# Substitutions in a minibinder against NAD(P)H-dependent oxidoreductase subunit E

The surface this binder covers is largely helices and their adjoining loops, a mixture of aromatic, aliphatic and polar side chains. It belongs to NAD(P)H-dependent oxidoreductase subunit E from a Dehalococcoidia bacterium, and the sequence used may be just one domain of that protein.

Target sequence: MERVEMMTTVAVDKADEIVDKYEGKSNALIQILLEIQHEDRWLSKEVLTRVGERLATPLSQIYQIATFYKAFSLAPRGQHMVTACMGR

Starting binder, 94 residues: SPIRIEIEPLGPDAEDGSGPVRIRIFAPDGRMIVEVEAPNEDLADNYLLAALAAIAEQDPELFERIRQALPPEQQENAERIGRLVAKIKAERQQ

Computed backbone of the complex, before any changes:
């Protein structure tokens, strides 16, 4: 428990650094998520919650965008048909 | 640019950007390569940038053509995404 709590705190601190790098701008959401995932290889709920707080963006929308990005990356090459559902 | 980008409101009275929006991107041959629907403009923009990030990773030549066709206010963000994706991709290959 202490080690998991410590790793979570470090990951959130790193996310804050990346958000600061982009000056907390909501139009940098994708860049912020890409950098965080590259550093941690995992977008945890705690990290995404913190990003949402900093960018004033609902966590549900952040999850939708992160899930959408991963789903698009699995599309066959040469076929870039992307359909995003409405926020429900 | 031969890439075509269409942004279409999907509901009545979507002038304030609060209603659902569809964004489509067409290749020069008329084939639709991206379609995004979202409940409002802000979310549609974020989905578009996410799609562009994936395209930048998988097909950089297509990404660059799309980036050049974007409205000016989005070209800089797309360029930053392209550079970031290329950097991450290069670091993974080492």
């Amino acid at each position: 428990m202490e080690r998991v709590e410590m790793m979570t705190t470090v990951a959130v601190d790193k996310a804050d650094e990346i958000v600061d790098k982009y000056e907390g701008k909501s139009n940098a959401l994708i860049q912020i998520l890409l950098e965080i995932q590259h550093e941690d290889r995992w977008l945890s709920k705690e990290v995404l919650t913190r990003v949402g707080e900093r960018l004033a963006t609902p966590l549900s929308q952040i999850y939708q965008i992160a899930t959408f990005y991963k789903a698009f990356s699995l599309a066959p090459r040469g076929q870039h048909m992307v359909t995003a559902c409405m926020g429900r | 640019s031969p890439i075509r980008i269409e942004i279409e409101p999907l509901g009545p009275d979507a002038e304030d950007g609060s209603g659902p929006v569809r964004i489509r991107i067409f290749a020069p041959d008329g084939r639709m390569i991206v379609e995004v629907e979202a409940p409002n403009e802000d979310l549609a923009d974020n989905y578009l940038l996410a799609a562009l990030a994936a395209i930048a990773e998988q097909d950089p030549e297509l990404f660059e053509r799309i980036r050049q066709a974007l409205p000016p206010e989005q070209q800089e963000n797309a360029e930053r995404i392209g550079r970031l994706v290329a950097k991450i991709k290069a670091e993974r290959q080492q």

The starting binder meets the target with its first and third helices, while its third strand makes backbone hydrogen bonds with the target's Val82 and Ala84. All structures and outcomes here are computed, and none is measured in an assay. Each mutant is built on the best design so far, called the incumbent, and compared with it.

## Ile55Tyr

If Ile55Tyr is made, is the result a stronger or weaker binder? Neither; predicted binding is comparable to before. In the binder's first helix, tyrosine rests on the target's Phe72 just as isoleucine does, while binder Met32 loses touch with target Met81. The aromatic ring brings no new partner, and the starting design remains the incumbent.

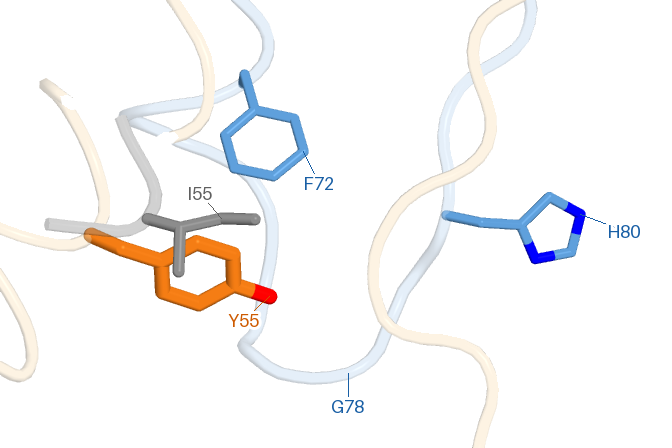
Ile55Tyr beside target Phe72, Gly78 and His80, with the old side chain gray, the new one orange and the target's residues blue. Throughout, dashed lines are the polar contacts of just the one model drawn; the description keeps to bonds found in a majority of the models.

## Ala51Glu and Leu84Tyr

Might the mutant with Ala51Glu and Leu84Tyr be expected to bind more poorly? Yes, far poorer binding is expected. Ala51, in the first helix, lies against the target's Phe68 and Val82, and Leu84, in the third, against its Gln31, Leu34 and Glu35. The mutant cannot be placed reliably on the target. A charge in a greasy spot or an oversized ring could be responsible, but their effects cannot be separated.

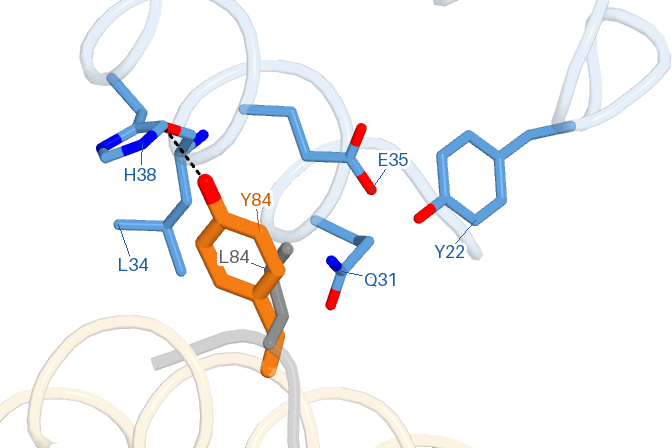
Leu84Tyr with target Tyr22, Gln31, Leu34, Glu35 and His38.

## Ala53Ile

Does Ala53Ile weaken the interaction with the target? Yes, it is predicted to weaken it greatly. The alanine sits in the first helix against the target's Tyr69, and with isoleucine no convincing complex emerges. A branched side chain may be too bulky where a methyl group already reaches the ring.

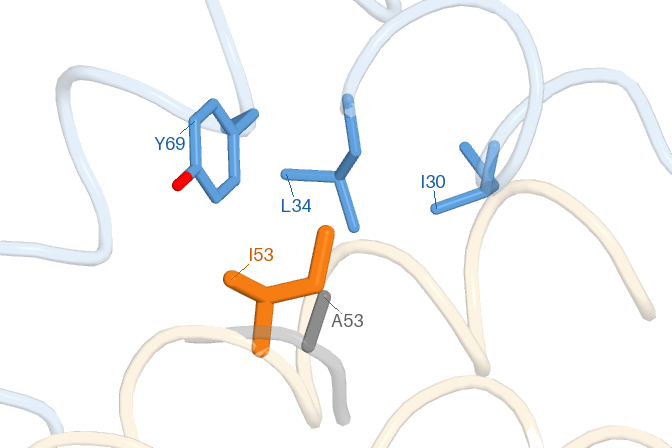
Ala53Ile with target Ile30, Leu34 and Tyr69.

## Leu43Phe and Ala50Gly

What is the binding consequence of Leu43Phe with Ala50Gly? Sharply reduced binding is predicted. Both lie in the first helix, Leu43 against the target's Gln61 and Ile65, and Ala50 against its Phe68 and Tyr69. The mutant's position on the target becomes uncertain. Phenylalanine adds bulk, while glycine removes a methyl group and tends to loosen helices, so either could be at fault.

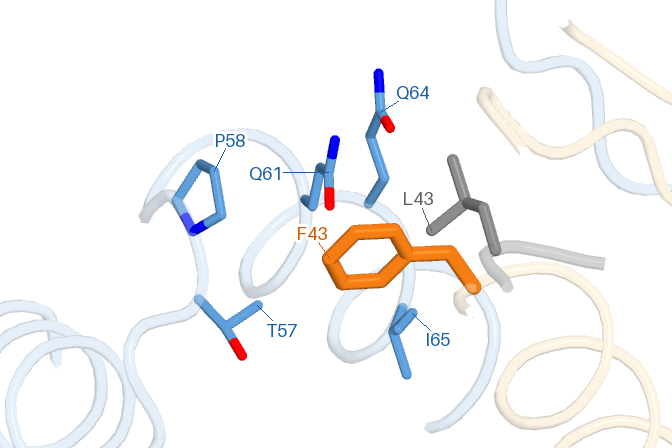
Leu43Phe with target Pro58, Gln61, Gln64 and Ile65.

## Val85Ala

How does Val85Ala alter recognition of the target? Predicted recognition worsens greatly. This third-helix valine only grazes the target's Leu34, and alanine makes no lasting contact. Yet the binder's first helix also suffers: Tyr47, Ala51 and Ala54 lose target Gln64, Phe68 and Tyr69, respectively. The valine may therefore help hold the binding helices in position.

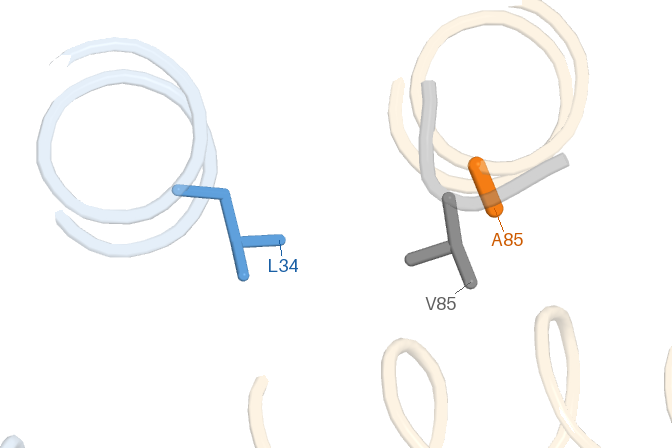
Val85Ala beside target Leu34.

## Ala54Trp

Is Ala54Trp worth synthesizing for tighter binding? No, it is predicted to bind worse. Ala54, in the first helix, touches the target's Tyr69 and Phe72, but tryptophan keeps only Tyr69, and the binder shifts. Binder Val36 and Glu91 gain packing on target Phe68 and His38. However, binder Met32 and Leu43 lose target Met81 and Ile65, and binder Glu37 loses its backbone hydrogen bond to target Ala84. The large ring seems not to fit the original arrangement.

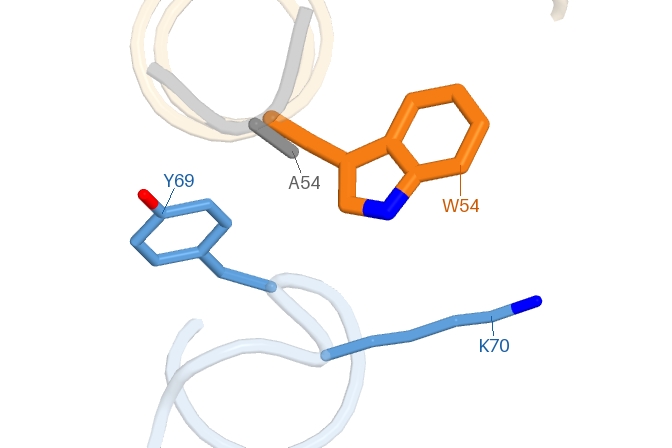
Ala54Trp with target Tyr69 and Lys70, the old binder laid onto the new pose.

## Ala54Glu

If Ala54Glu is made, is the result a stronger or weaker binder? Weaker, by prediction. Glutamate also keeps the target's Tyr69 and loses Phe72. The binder shifts, gaining the same Val36 contact and giving up the same Met32, Glu37 and Leu43 contacts. Since such different side chains act alike, the likely problem in this design is displacement without enough new contact to compensate.

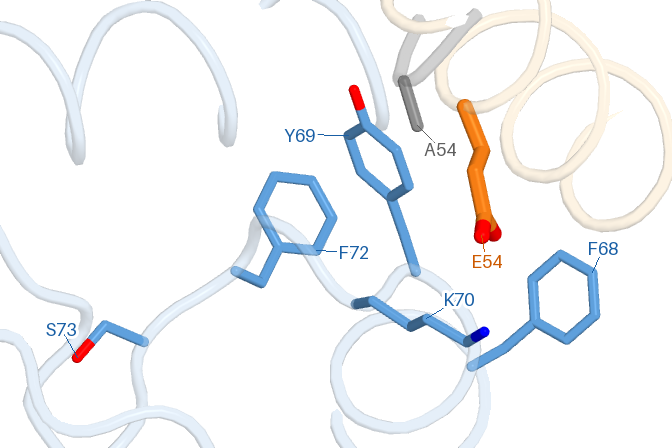
Ala54Glu with target Phe68, Tyr69, Lys70 and Phe72.

## Leu43Ala

Might the Leu43Ala mutant be expected to bind more poorly? No; it is expected to bind better. Alanine gives up leucine's packing on the target's Ile65 and only brushes Gln61. Elsewhere, binder Arg31 and Val36 gain target Gly78 and Phe68, while binder Leu49 loosens from target Ile30. Less bulk may let the binder settle more favorably. This mutant becomes the incumbent.

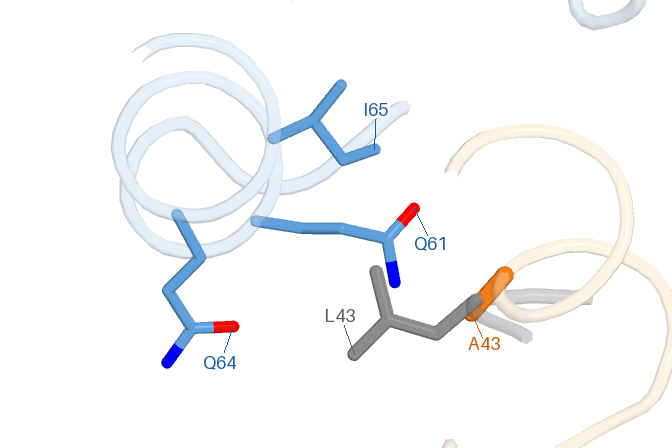
Leu43Ala with target Gln61, Gln64 and Ile65.

## Leu49Tyr and Ala54Gln

Do Leu49Tyr and Ala54Gln together weaken the interaction? No, it is predicted to tighten. In the first helix, Leu49 only skims the target's Asn27 and Ile30, whereas tyrosine packs against Ile30. Gln54 keeps target Tyr69 and exchanges Phe72 and Ser73 for a hydrogen bond to the backbone of Lys70, which its long polar side chain can reach.

The binder shifts, bringing its Arg80 and Val85 onto target Tyr22 and Leu34, while its Arg31, Val34 and Ala51 leave target Gly78, Phe72 and Phe68. Neither substitution can be credited alone, and both pass into the new incumbent.

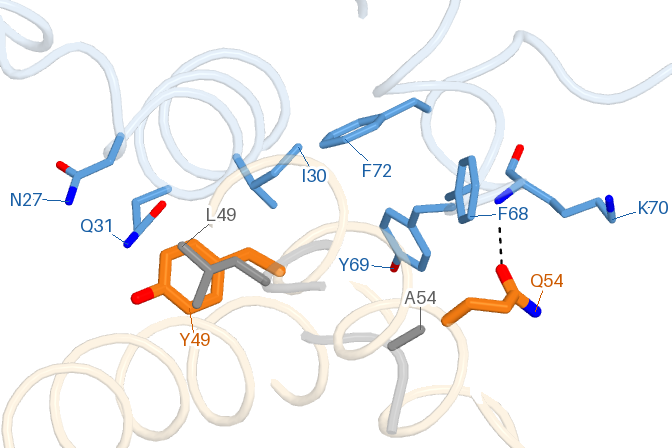
Ala54Gln and Leu49Tyr with target Asn27, Ile30, Tyr69 and Lys70.

## Val85Met

What is the binding consequence of Val85Met? Reduced binding is predicted. Val85 now touches the target's Leu34 and Tyr69, but methionine keeps only Leu34. The binder moves, and its Glu57 loses a hydrogen bond to target Tyr69, while its Val36 and Arg80 leave target Phe68 and Tyr22. New packing by binder Tyr47, Ala50 and Gln58 does not make up for this. With alanine also faring badly, valine's size and shape seem to matter.

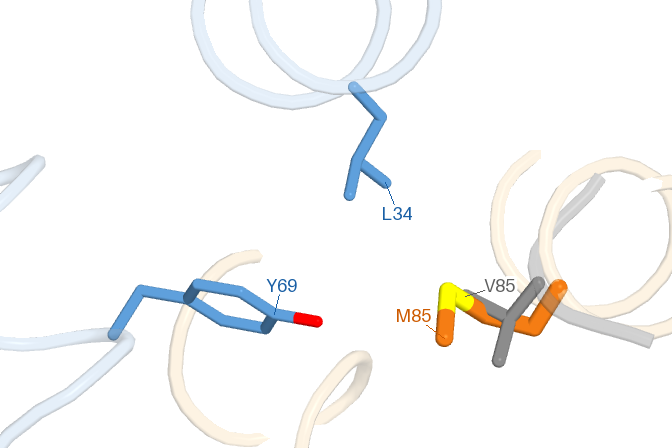
Val85Met with target Leu34 and Tyr69, the old binder laid onto the new pose.

## Ala50Leu

How does Ala50Leu alter recognition of the target? Predicted recognition becomes much worse. Alanine nestles among the target's Ile30, Ile65 and Phe68. Leucine trades Ile30 for Tyr69 and displaces the binder, whose Val36 and Tyr47 leave target Phe68 and whose Glu57 loses its hydrogen bond to Tyr69. The site is hydrophobic but appears too shallow for leucine.

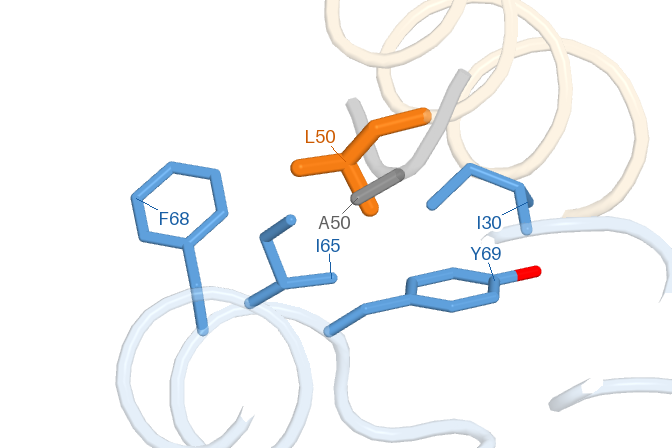
Ala50Leu with target Ile30, Ile65, Phe68 and Tyr69.

## Val36Gln

Is Val36Gln worth synthesizing for tighter binding? Yes, likely so, as predicted binding improves. On the binder's third strand, glutamine lies against the target's Phe68 as valine does, and binder Val34 and Pro39 gain contacts with target Phe68 and Gln61. No new hydrogen bond appears, so the benefit may come from better seating of the strand and its following loop. This mutant becomes the incumbent.

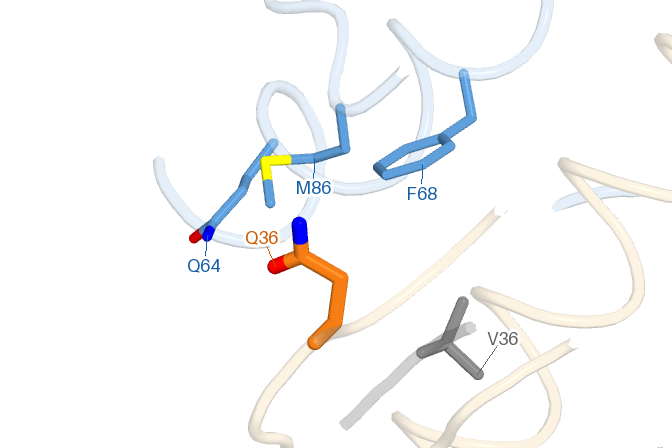
Val36Gln with target Gln64, Phe68 and Met86.

## Val34Gln

If Val34Gln is made, is the result a stronger or weaker binder? It is predicted to be weaker. Two positions back along the same strand, glutamine preserves valine's contact with the target's Phe68, but binder Gln36 loses that ring. Binder Tyr49 gains target Gln31, without rescuing the mutant. The two long strand side chains may compete for space at Phe68.

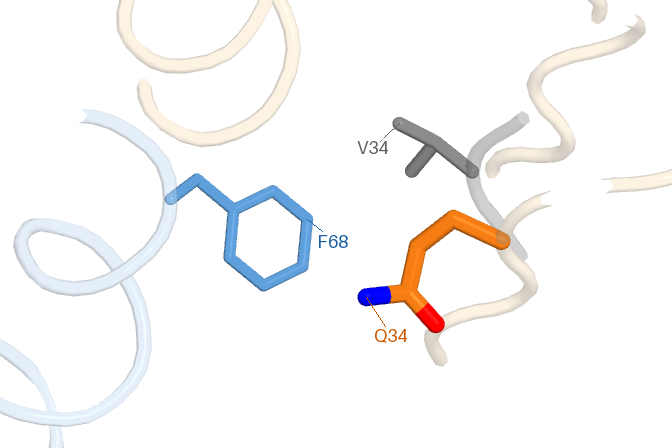
Val34Gln beside target Phe68.

## Gln54Glu

Might the Gln54Glu mutant be expected to bind more poorly? No; similar binding is expected. Glutamate retains both the packing on the target's Tyr69 and Lys70 and the hydrogen bond to Lys70's backbone. The residue that hurts the starting design is tolerated here, which suggests that its surroundings matter more than its charge. The incumbent keeps glutamine.

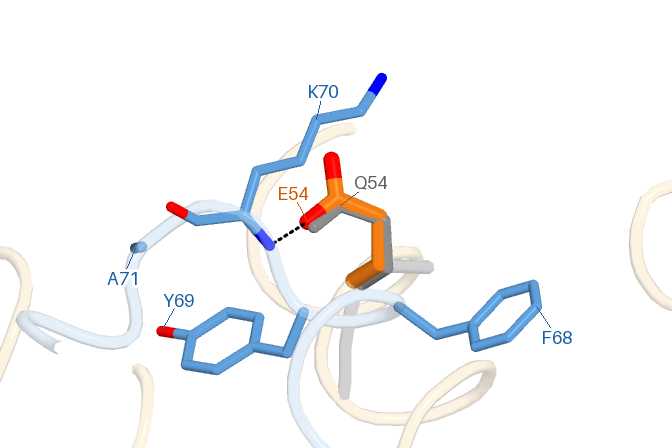
Gln54Glu with target Phe68, Tyr69, Lys70 and Ala71.

## Tyr47Phe and Lys87Arg

Do Tyr47Phe and Lys87Arg together weaken the interaction? Yes, severely, according to the prediction. In the first helix, Tyr47 hydrogen bonds to the target's Gln64 and packs against Gln64, Ile65 and Phe68. Phenylalanine, lacking the hydroxyl, loses the bond and Phe68. In the third helix, Lys87 rests on target His38, whereas arginine forms a salt bridge with target Glu35 but approaches the like-charged Lys21.

The binder shifts, and its Gln36 and Asp42 lose their packing, although its Ala50, Ala51 and Asn77 gain contacts. The blame cannot be assigned to either substitution.

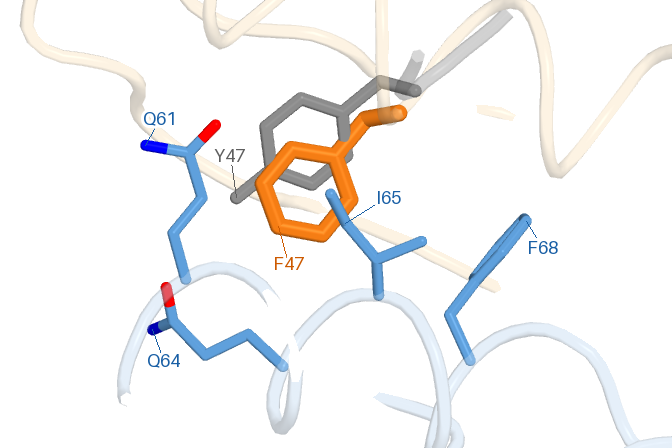
Tyr47Phe with target Gln61, Gln64, Ile65 and Phe68.

## Asn46Ile and Leu84His

What is the binding consequence of Asn46Ile with Leu84His? Greatly reduced binding is predicted. Asn46, in the first helix, hydrogen bonds to the backbone of the target's Ser26 and Leu29, which isoleucine's side chain cannot do. Leu84 lies against target Leu34 and Glu35, where histidine would be more polar. The mutant has no dependable placement on the target, and either change could explain that.

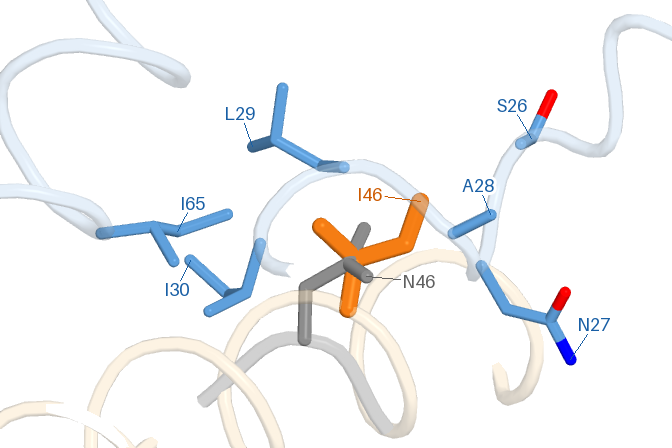
Asn46Ile with target Ser26, Asn27, Leu29 and Ile65, the mutant laid onto the earlier design's pose.

## Tyr47Leu

How does Tyr47Leu alter recognition of the target? Predicted recognition worsens. Leucine still covers the target's Ile65 and Phe68, but loses both the packing and the hydrogen bond with Gln64. Hydrophobic contact alone seems insufficient, consistent with the earlier phenylalanine mutant, which also lacks the hydroxyl.

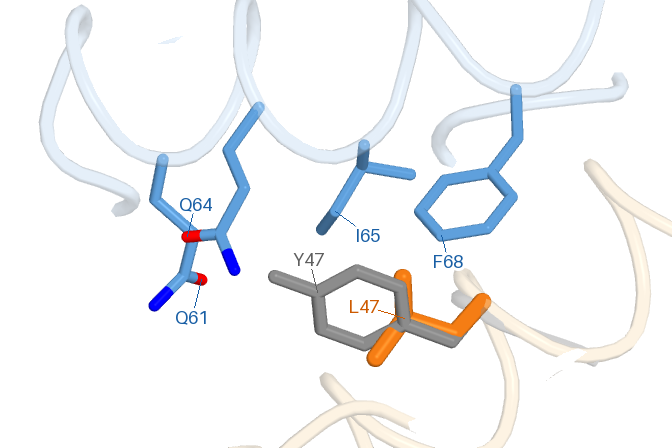
Tyr47Leu with target Gln61, Gln64, Ile65 and Phe68.

## Asp42Ala

Is Asp42Ala worth synthesizing for tighter binding? Probably not; predicted binding looks about the same. Early in the first helix, alanine touches the target's Ser26 and Asn27 just as aspartate does, so the carboxylate appears to add little. The incumbent keeps aspartate.

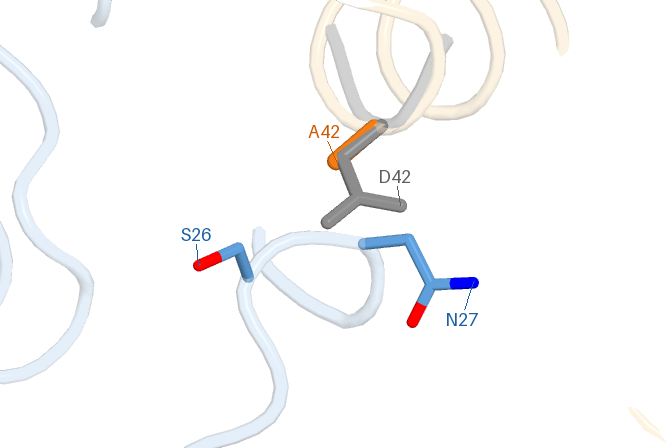
Asp42Ala with target Ser26 and Asn27.

## Ala53Val

If Ala53Val is made, is the result a stronger or weaker binder? Much weaker, by prediction. Valine loses alanine's packing on the target's Tyr69 and only grazes Ile30, Leu34 and Ala71. The binder shifts: its Gln36 and Asn46 leave target Phe68 and Ile65, and its Gln54 loses the bond to Lys70's backbone. Gains at binder Asp42, Ala50 and Leu84 do not compensate. As with isoleucine, a branched side chain appears too bulky here.

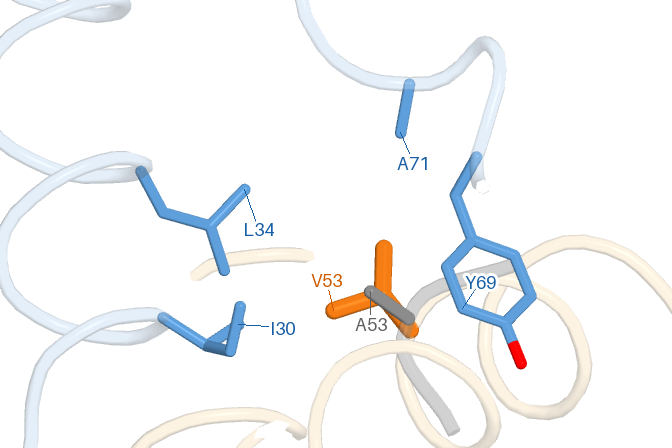
Ala53Val with target Ile30, Leu34, Tyr69 and Ala71.

## The design with Val36Gln, Leu43Ala, Leu49Tyr and Ala54Gln

The best design overall carries these four substitutions. It is predicted to bind far better than the starting design, with a confidently modelled interface.

Final sequence: SPIRIEIEPLGPDAEDGSGPVRIRIFAPDGRMIVEQEAPNEDAADNYLYAALAQIAEQDPELFERIRQALPPEQQENAERIGRLVAKIKAERQQ

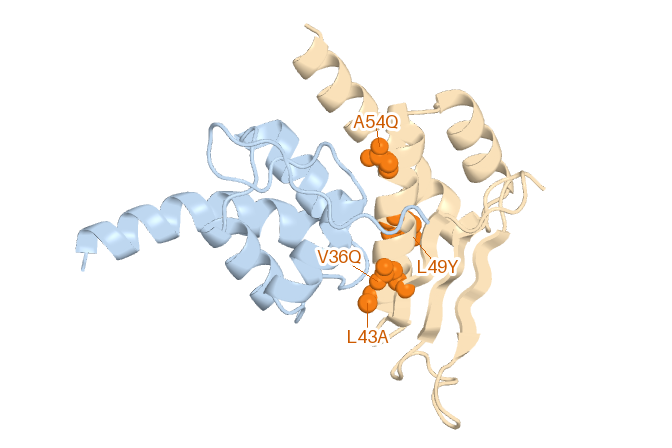
The whole final complex, with the target pale blue, the binder pale orange and the side chains that differ from the start as orange spheres.

## What does this target want from a binder?

The predictions favor a first helix that fits closely against the target's Ile30, Ile65, Phe68 and Tyr69, with alanine at binder positions 43, 50 and 53. Around these, they favor side chains that can hydrogen bond: Tyr47 to target Gln64, and glutamine or glutamate at 54 to the backbone of target Lys70. The latter is favored only in designs that also carry Ala43 and Tyr49, whose ring covers target Ile30. Binder Asp45, Asn46 and Glu57 add hydrogen bonds, though none is tested alone.

On the binder's strand, compact Val34 and longer Gln36 share the target's Phe68. On its third helix, Ile81, Leu84, Val85 and Ile88 surround target Leu34, with valine preferred at 85 over both smaller and longer replacements, and Glu91 bonds to target His38.

The predictions argue against added bulk at binder positions 50 and 53, glutamine at 34 and loss of the tyrosine at 47. They also caution against assuming that a substitution's effect carries over once the binder sits differently on the target.